# Side-chain changes in a minibinder against the ACAP1 BAR domain

Target, the BAR domain of human Arf-GAP with coiled-coil, ANK repeat and PH domain-containing protein 1 (ACAP1): MTVKLDFEECLKDSPRFRASIELVEAEVSELETRLEKLLKLGTGLLESGRHYLAASRAFVVGICDLARLGPPEPMMAECLEKFTVSLNHKLDSHAELLDATQHTLQQQIQTLVKEGLRGFREARRDFWRGAESLEAALTHNAEVPRRRAQEAEEAGAALRTARAGYRGRALDYALQINVIEDKRKFDIMEFVLRLVEAQATHFQQGHEELSRLSQYRKELGAQLHQ

Starting minibinder, 69 residues: GYDELADRQIRRLRRIISAARSPEELNRIWERERNALLDAYSEAERLGNPEAMAAVDRVFGALVDLVSP

The predicted pose of the binder on its target:
Amino acid sequence: MTVKLDFEECLKDSPRFRASIELVEAEVSELETRLEKLLKLGTGLLESGRHYLAASRAFVVGICDLARLGPPEPMMAECLEKFTVSLNHKLDSHAELLDATQHTLQQQIQTLVKEGLRGFREARRDFWRGAESLEAALTHNAEVPRRRAQEAEEAGAALRTARAGYRGRALDYALQINVIEDKRKFDIMEFVLRLVEAQATHFQQGHEELSRLSQYRKELGAQLHQ
Amino acid sequence: GYDELADRQIRRLRRIISAARSPEELNRIWERERNALLDAYSEAERLGNPEAMAAVDRVFGALVDLVSP
Repeated sequence: MTVKLDFEECLKDSPRFRASIELVEAEVSELETRLEKLLKLGTGLLESGRHYLAASRAFVVGICDLARLGPPEPMMAECLEKFTVSLNHKLDSHAELLDATQHTLQQQIQTLVKEGLRGFREARRDFWRGAESLEAALTHNAEVPRRRAQEAEEAGAALRTARAGYRGRALDYALQINVIEDKRKFDIMEFVLRLVEAQATHFQQGHEELSRLSQYRKELGAQLHQ
Repeated sequence: GYDELADRQIRRLRRIISAARSPEELNRIWERERNALLDAYSEAERLGNPEAMAAVDRVFGALVDLVSP
């Protein structure tokens, strides 16, 4: 992790420092926009997934209804029961994947937008308020006639106070900029890792389900190809 | 020289910050230490000592790294 802002430039309020601040603020604004879009895309993904699950469960019911057509036939009844049990277990695993995906979006992305940017927003507000106070003190100090000795001393003292406050706020903002640069990298990578882990769990459960049905599938295939 | 002084300050900061038990304690450390660095930099600048100024800047970079999550 590296401080992006030059310590000296923060203290002097240089044009270069102001340009760096503007660039960072634009980047954070773009980050907020992209995170909000990702949450919206996630909502659509989850809605489509739940629609797929509902349709799939109706399909399984339709398969079960075939077994009730005509006289009971033991071979067909066993086949359809084992197949629909397997399908329902797969669908349960898929529902768990959707729940894990929703949880991950909430914990990593929604939290970053709502809570993770709070320190940056507060430091930005405090910095720009300090910049306004410093500008006002500079203007007042420049306007006080030197022949008014006590008024000139008070303006100078106020300016020194405003400058010290501004410098403290500038360093606080520099820290929060650094925190955001690190936090966005970590939170995004953790989000992707958790998505991949949820997918891996889902596929492992699917593999286990097929493995449990393996012998029956072989036996049925042999019977059908007699 | 100033590099050794900077190294000692960075080690001191590591010990203090690693011992911090709360975000509030960490914030108090940050405010205290950034103010101390502001004072040190101002003094180095007044004396026209660019090596001391560079050392303070290095300690500041380390302080930012140590207080960041």

The site spanned two helical stretches of the target. Phe7, Leu11, Leu171 and Leu175 formed a hydrophobic surface, bordered by polar residues including Glu8, Arg167, Asp172 and Asn178. The starting binder faced it with Trp30, Arg34, Leu38 and Tyr41 from helix 2, and Phe60, Val64, Val67 and Ser68 from helix 3.

All structures and binding effects described here were computed, and none was measured in an experiment.

## p.Phe60Ala

The mutant p.Phe60Ala, in helix 3, ranked lower than the starting design. Binder Phe60 had rested against target Phe7 and Leu171, and with alanine there the complex could not be modelled reliably. Removing the ring probably left a hydrophobic gap that this version of the binder could not close. The starting design remained the current lead.

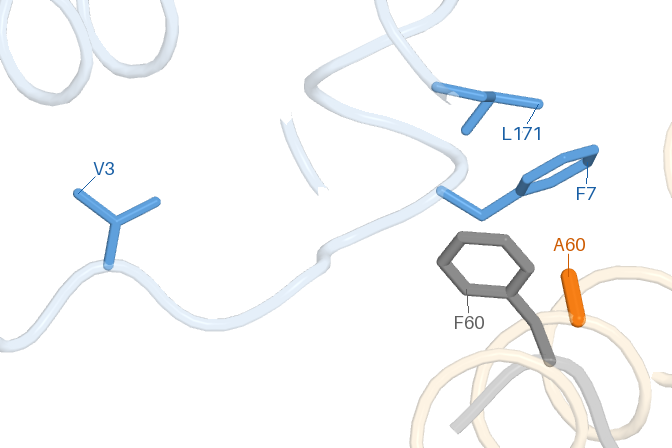
The p.Phe60Ala change beside target Val3, Phe7 and Leu171, with the old side chain gray, the new one orange and target residues blue. Throughout, dashed lines are the polar contacts of just the one model drawn; the description keeps to bonds found in a majority of the models.

## p.Asp65Val

Further along helix 3, p.Asp65Val was disfavored by the calculation. Binder Asp65 had only grazed target Thr2, yet the mutant had no dependable placement on the target. So faint a contact does not explain the loss, although a largely exposed position may suit a polar side chain better. The change was dropped.

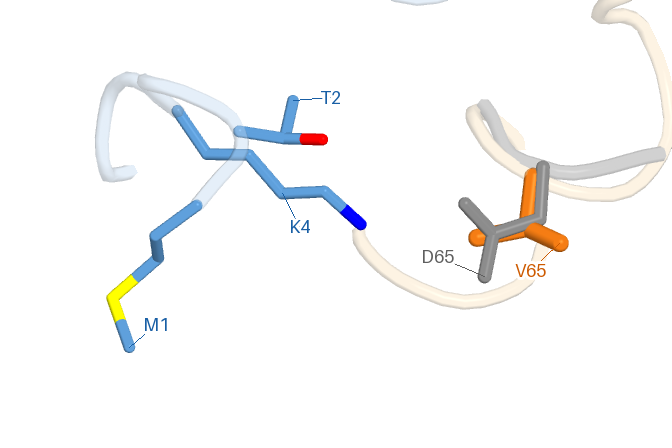
The p.Asp65Val change with target Met1, Thr2 and Lys4.

## p.Arg34Lys

With p.Arg34Lys in helix 2, computed binding went up. Binder Arg34 had lain against target Gly168 and Leu171 and formed a salt bridge with Asp172, but it also sat near the target's positive Arg169. Lysine kept the salt bridge and the Leu171 contact, and in this model no longer approached Arg169. Its smaller charged group may have fitted the spot more easily, even though binder Glu31 now lay near the like-charged target Asp172. This mutant became the current lead.

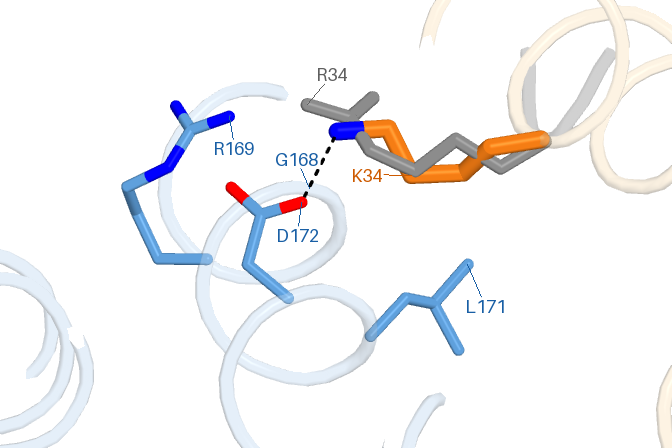
The p.Arg34Lys change among target Gly168, Arg169, Leu171 and Asp172.

## p.Leu38Val and p.Pro69Ser

Together, p.Leu38Val in helix 2 and p.Pro69Ser at the binder's C-terminus came out slightly ahead in the prediction. Binder Leu38 had touched target Leu11 and Leu171, whereas the shorter valine met Phe7. Binder Pro69 had leaned on target Val179, while serine found no lasting partner. Binder Asp57 also left target Phe7 and came near the like-charged Glu8. These contacts offer no clear reason for the small gain, and neither change was tested alone. Both were carried forward.

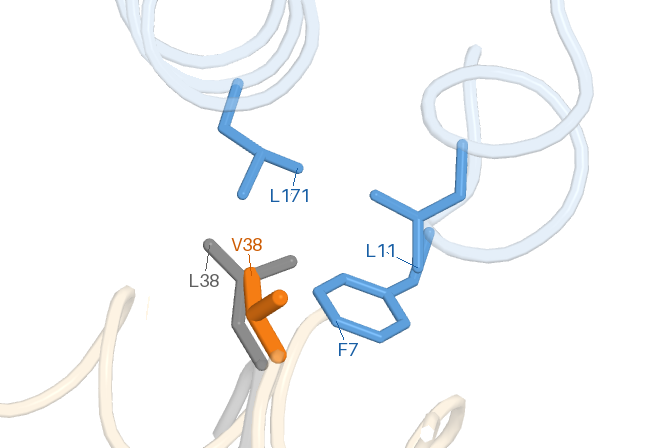
The p.Leu38Val change with target Phe7, Leu11 and Leu171.

## p.Phe60Ala and p.Val67Ala

The helix 3 pair p.Phe60Ala and p.Val67Ala ranked far higher than the current lead. The binder shifted on the target, and Ala60 sat against target Leu11 and Leu171, where phenylalanine had met Phe7 and Leu171. Binder Ala67 only brushed target Leu175, against which valine had packed. In helix 2, Lys34 gained packing with target Gly168 and Asp172 while losing a hydrogen bond to the Gly168 backbone, and Val38 moved from target Phe7 to Ala164.

Less bulk plausibly let the helices settle into a better arrangement. Since p.Phe60Ala alone had hurt the starting design, its effect evidently depended on the surrounding sequence. The double mutant became the current lead.

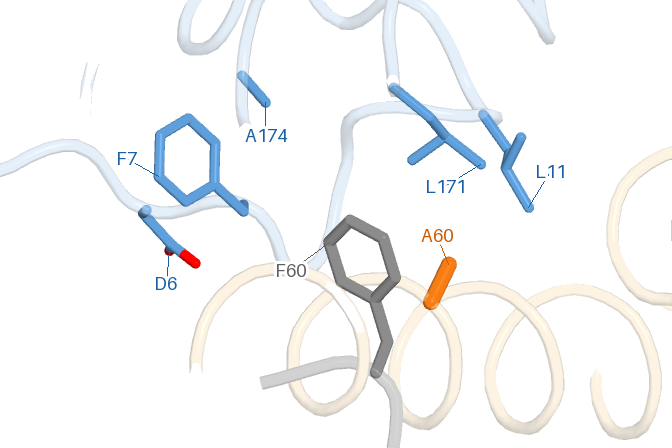
The p.Phe60Ala change with target Asp6, Phe7, Leu11, Leu171 and Ala174.

## p.Trp30Tyr and p.Val64Ile

Combining p.Trp30Tyr in helix 2 with p.Val64Ile in helix 3 left computed binding about level. Binder Trp30 had covered target Leu171 and Leu175 and hydrogen-bonded to Asp172. Tyrosine kept that bond and the Leu175 contact, traded packing on Leu171 for Asp172, and bonded to the backbone of both. Binder Ile64 added target Leu171 and Leu175 to valine's contacts with Phe7 and Ala174. The extra contacts brought no net advantage, and neither change was kept.

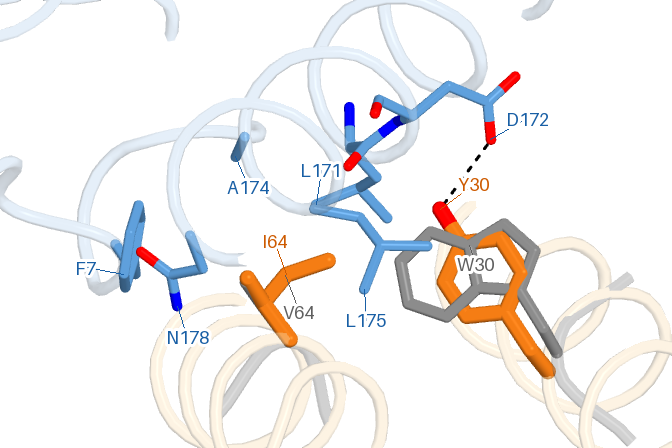
The p.Val64Ile and p.Trp30Tyr changes with target Phe7, Leu171, Asp172, Ala174 and Leu175.

## p.Lys34Tyr and p.Asp57Arg

Computed binding went down sharply with p.Lys34Tyr in helix 2 and p.Asp57Arg in helix 3. Binder Lys34 had paired with target Asp172, and binder Asp57 had hydrogen-bonded to the target backbone at Cys10, Leu11 and Lys12. The mutant gave no trustworthy bound arrangement. Tyrosine cannot supply the salt bridge, and arginine reverses the charge at position 57 while adding bulk, so either could have been responsible. The current lead stood.

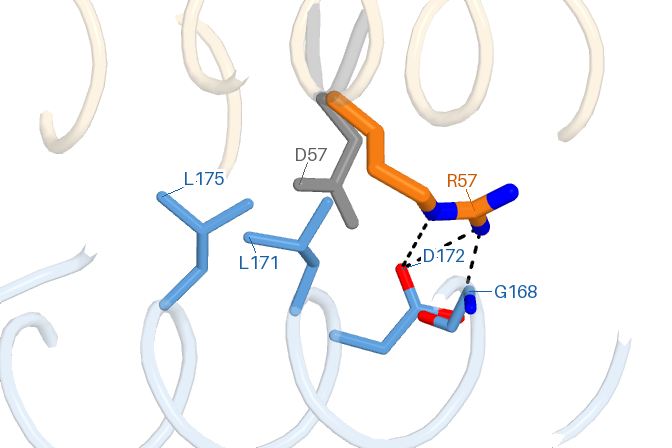
The p.Asp57Arg change, with the old binder laid onto the new pose, and target Gly168, Leu171, Asp172 and Leu175.

## p.Asp57Tyr and p.Val64Leu

The mutant carrying p.Asp57Tyr and p.Val64Leu, both in helix 3, came out slightly behind in the prediction. Binder Tyr57 exchanged aspartate's backbone bonds for a hydrogen bond to target Asp6 and packing along Asp6, Phe7 and Glu8. Binder Leu64 kept valine's partners and also reached target Leu175. Elsewhere, binder Ser42 gained a bond to target Arg167, but Ala60 parted from target Leu11 and Leu171, and Asp65 from target Asn178. The larger side chains may have propped helix 3 away from the surface. Both were set aside.

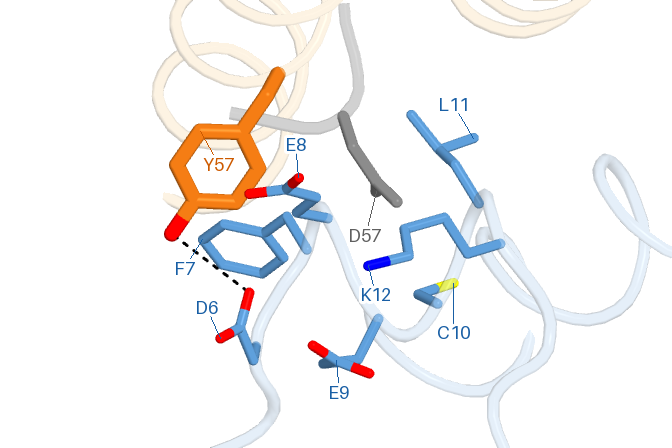
The p.Asp57Tyr change beside target residues Asp6 through Lys12.

## p.Ala67Val

Restoring valine in helix 3 with p.Ala67Val made little difference to the ranking. Binder Val67 again packed against target Leu175, which alanine had scarcely reached, and binder Tyr41 picked up target Lys12. This suggested that the earlier large gain came mainly from Ala60, in a binder already carrying Lys34, Val38 and Ser69. The current lead kept Ala67.

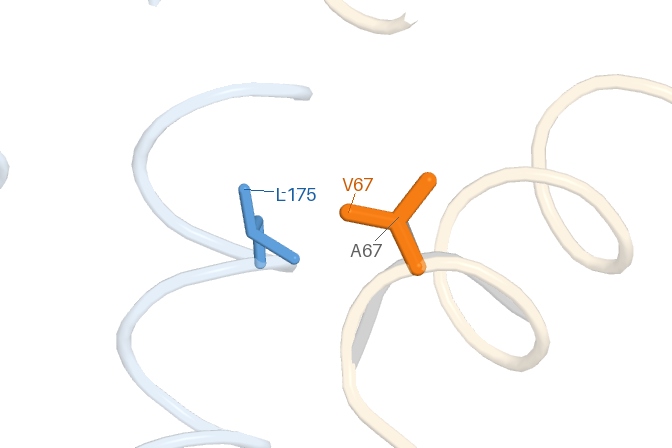
The p.Ala67Val change next to target Leu175.

## p.Asp57Ala

The calculation slightly favored p.Asp57Ala in helix 3. Binder Asp57 had contacted target Glu8, Glu9 and Leu11 and bonded to the nearby backbone, while alanine simply rested on Phe7 and Glu8. Binder Ser42 gained a hydrogen bond to target Arg167, and Ala60 lost touch with target Leu11. Removing a negative charge beside the target's glutamates may have just outweighed the lost backbone bonds. This mutant became the current lead.

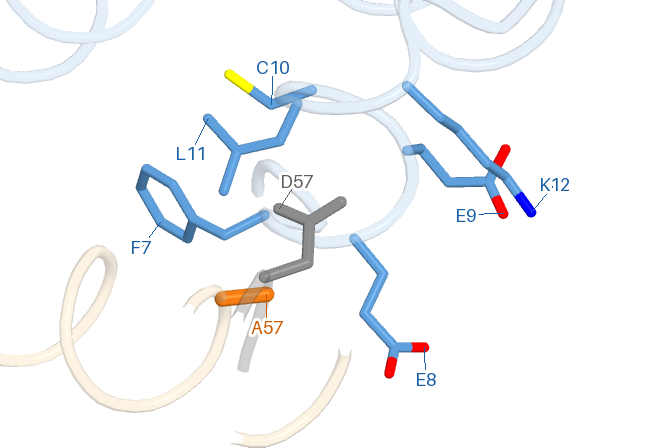
The p.Asp57Ala change beside target residues Phe7 through Lys12.

## p.Glu45Asp and p.Val64Met

With p.Glu45Asp in helix 2 and p.Val64Met in helix 3, the design ranked lower. Binder Asp45 preserved glutamate's salt bridge to target Arg167, and Met64 extended beyond target Phe7 and Ala174 to Leu171 and Leu175. However, binder Ala57 lost target Phe7, Ala60 lost target Leu171, and Asp65 lost its bond to target Asn178. Methionine may have displaced its helix, though the shorter acid could also have contributed. Neither change was retained.

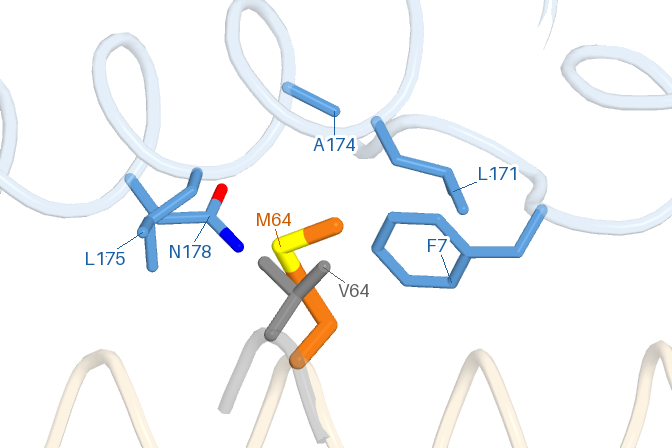
The p.Val64Met change with target Phe7, Leu171, Ala174, Leu175 and Asn178.

## p.Asp65Asn

Computed binding was essentially unchanged by p.Asp65Asn in helix 3. Binder Asn65 hydrogen-bonded to target Asn178 just as aspartate had, which suggested that polarity mattered more here than charge. The current lead kept Asp65.

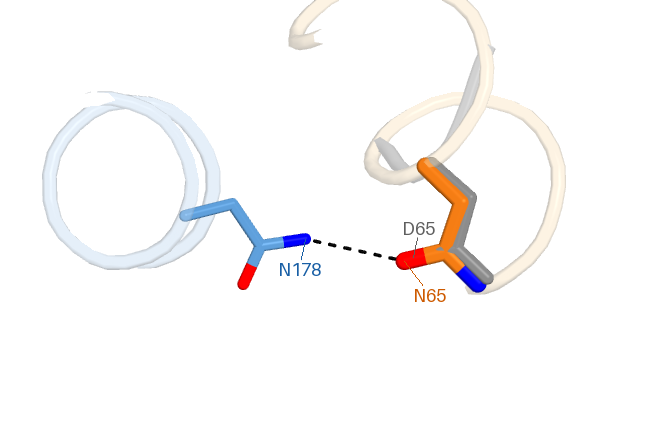
The p.Asp65Asn change next to target Asn178.

## p.Trp30Tyr and p.Ala57Ile

The pairing of p.Trp30Tyr in helix 2 with p.Ala57Ile in helix 3 came out behind in the prediction. Binder Tyr30 again traded packing on target Leu171 for Asp172 and added backbone bonds, while Ile57 touched target Phe7 and Glu8 as alanine had. Binder Val64 and Ser68 gained target Leu175, but Ala60 lost target Leu171, and Asp65 and Ser68 lost their bonds to target Asn178. Bulk at position 57 may have disturbed helix 3, but tyrosine was never tested alone and could share the cost. Both changes were dropped.

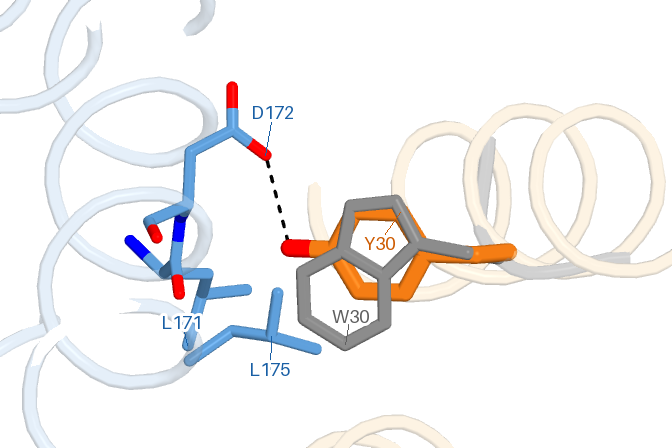
The p.Trp30Tyr change with target Leu171, Asp172 and Leu175.

## p.Tyr41Glu and p.Ala54Lys

The mutant with p.Tyr41Glu in helix 2 and p.Ala54Lys in helix 3 ranked about even with the current lead. Binder Glu41 met target Leu11 and Arg167 as tyrosine had, and Lys54 lay against target Glu8, which alanine had only skimmed. Neither new charge formed a salt bridge. Binder Ser42 lost its bond to target Arg167 and Ala60 lost target Leu171, perhaps offsetting any benefit. The changes were not adopted.

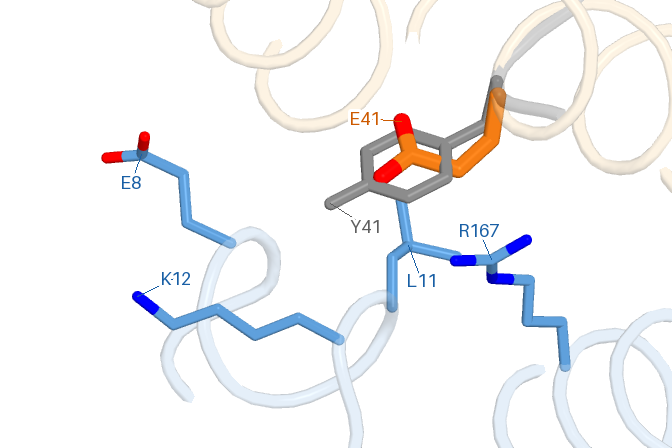
The p.Tyr41Glu change with target Glu8, Leu11, Lys12 and Arg167.

## The resulting design

Best-ranked sequence: GYDELADRQIRRLRRIISAARSPEELNRIWEREKNALVDAYSEAERLGNPEAMAAVARVAGALVDLASS

This design carried p.Arg34Lys, p.Leu38Val, p.Asp57Ala, p.Phe60Ala, p.Val67Ala and p.Pro69Ser. It ranked far higher than the start, and its interface was predicted with confidence.

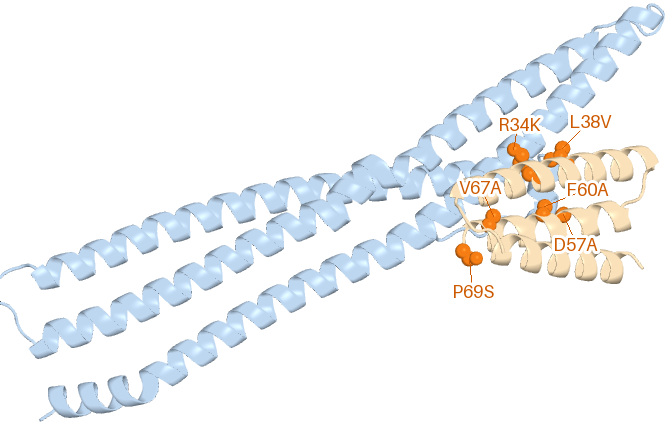
The whole final complex, with the target pale blue, the binder pale orange and side chains that differ from the start as orange spheres.

## What this target wants from a binder

On binder helix 2, the predictions favored Trp30 over target Leu171 and Leu175, and lysine at position 34 paired with target Asp172. Binder Val38, Tyr41, Ser42 and Glu45 surrounded target Arg167 with packing, a hydrogen bond and a salt bridge.

On helix 3, they favored small nonpolar side chains: Ala57 by target Phe7 and Glu8, Ala60 on target Leu171, and Val64 against target Phe7 and Ala174. Alanine at position 60 helped only after other changes were in place. Binder position 67 accepted alanine or valine, while Ser68 and either aspartate or asparagine at position 65 hydrogen-bonded to target Asn178.

The predictions argued against valine at binder position 65. Less certainly, because these changes came in pairs, they also argued against giving up the positive charge at 34, placing bulky residues at 57, or using leucine or methionine at 64. Added contacts at one position often came with losses along the same helix, so the fit of the whole binding face appeared to matter most.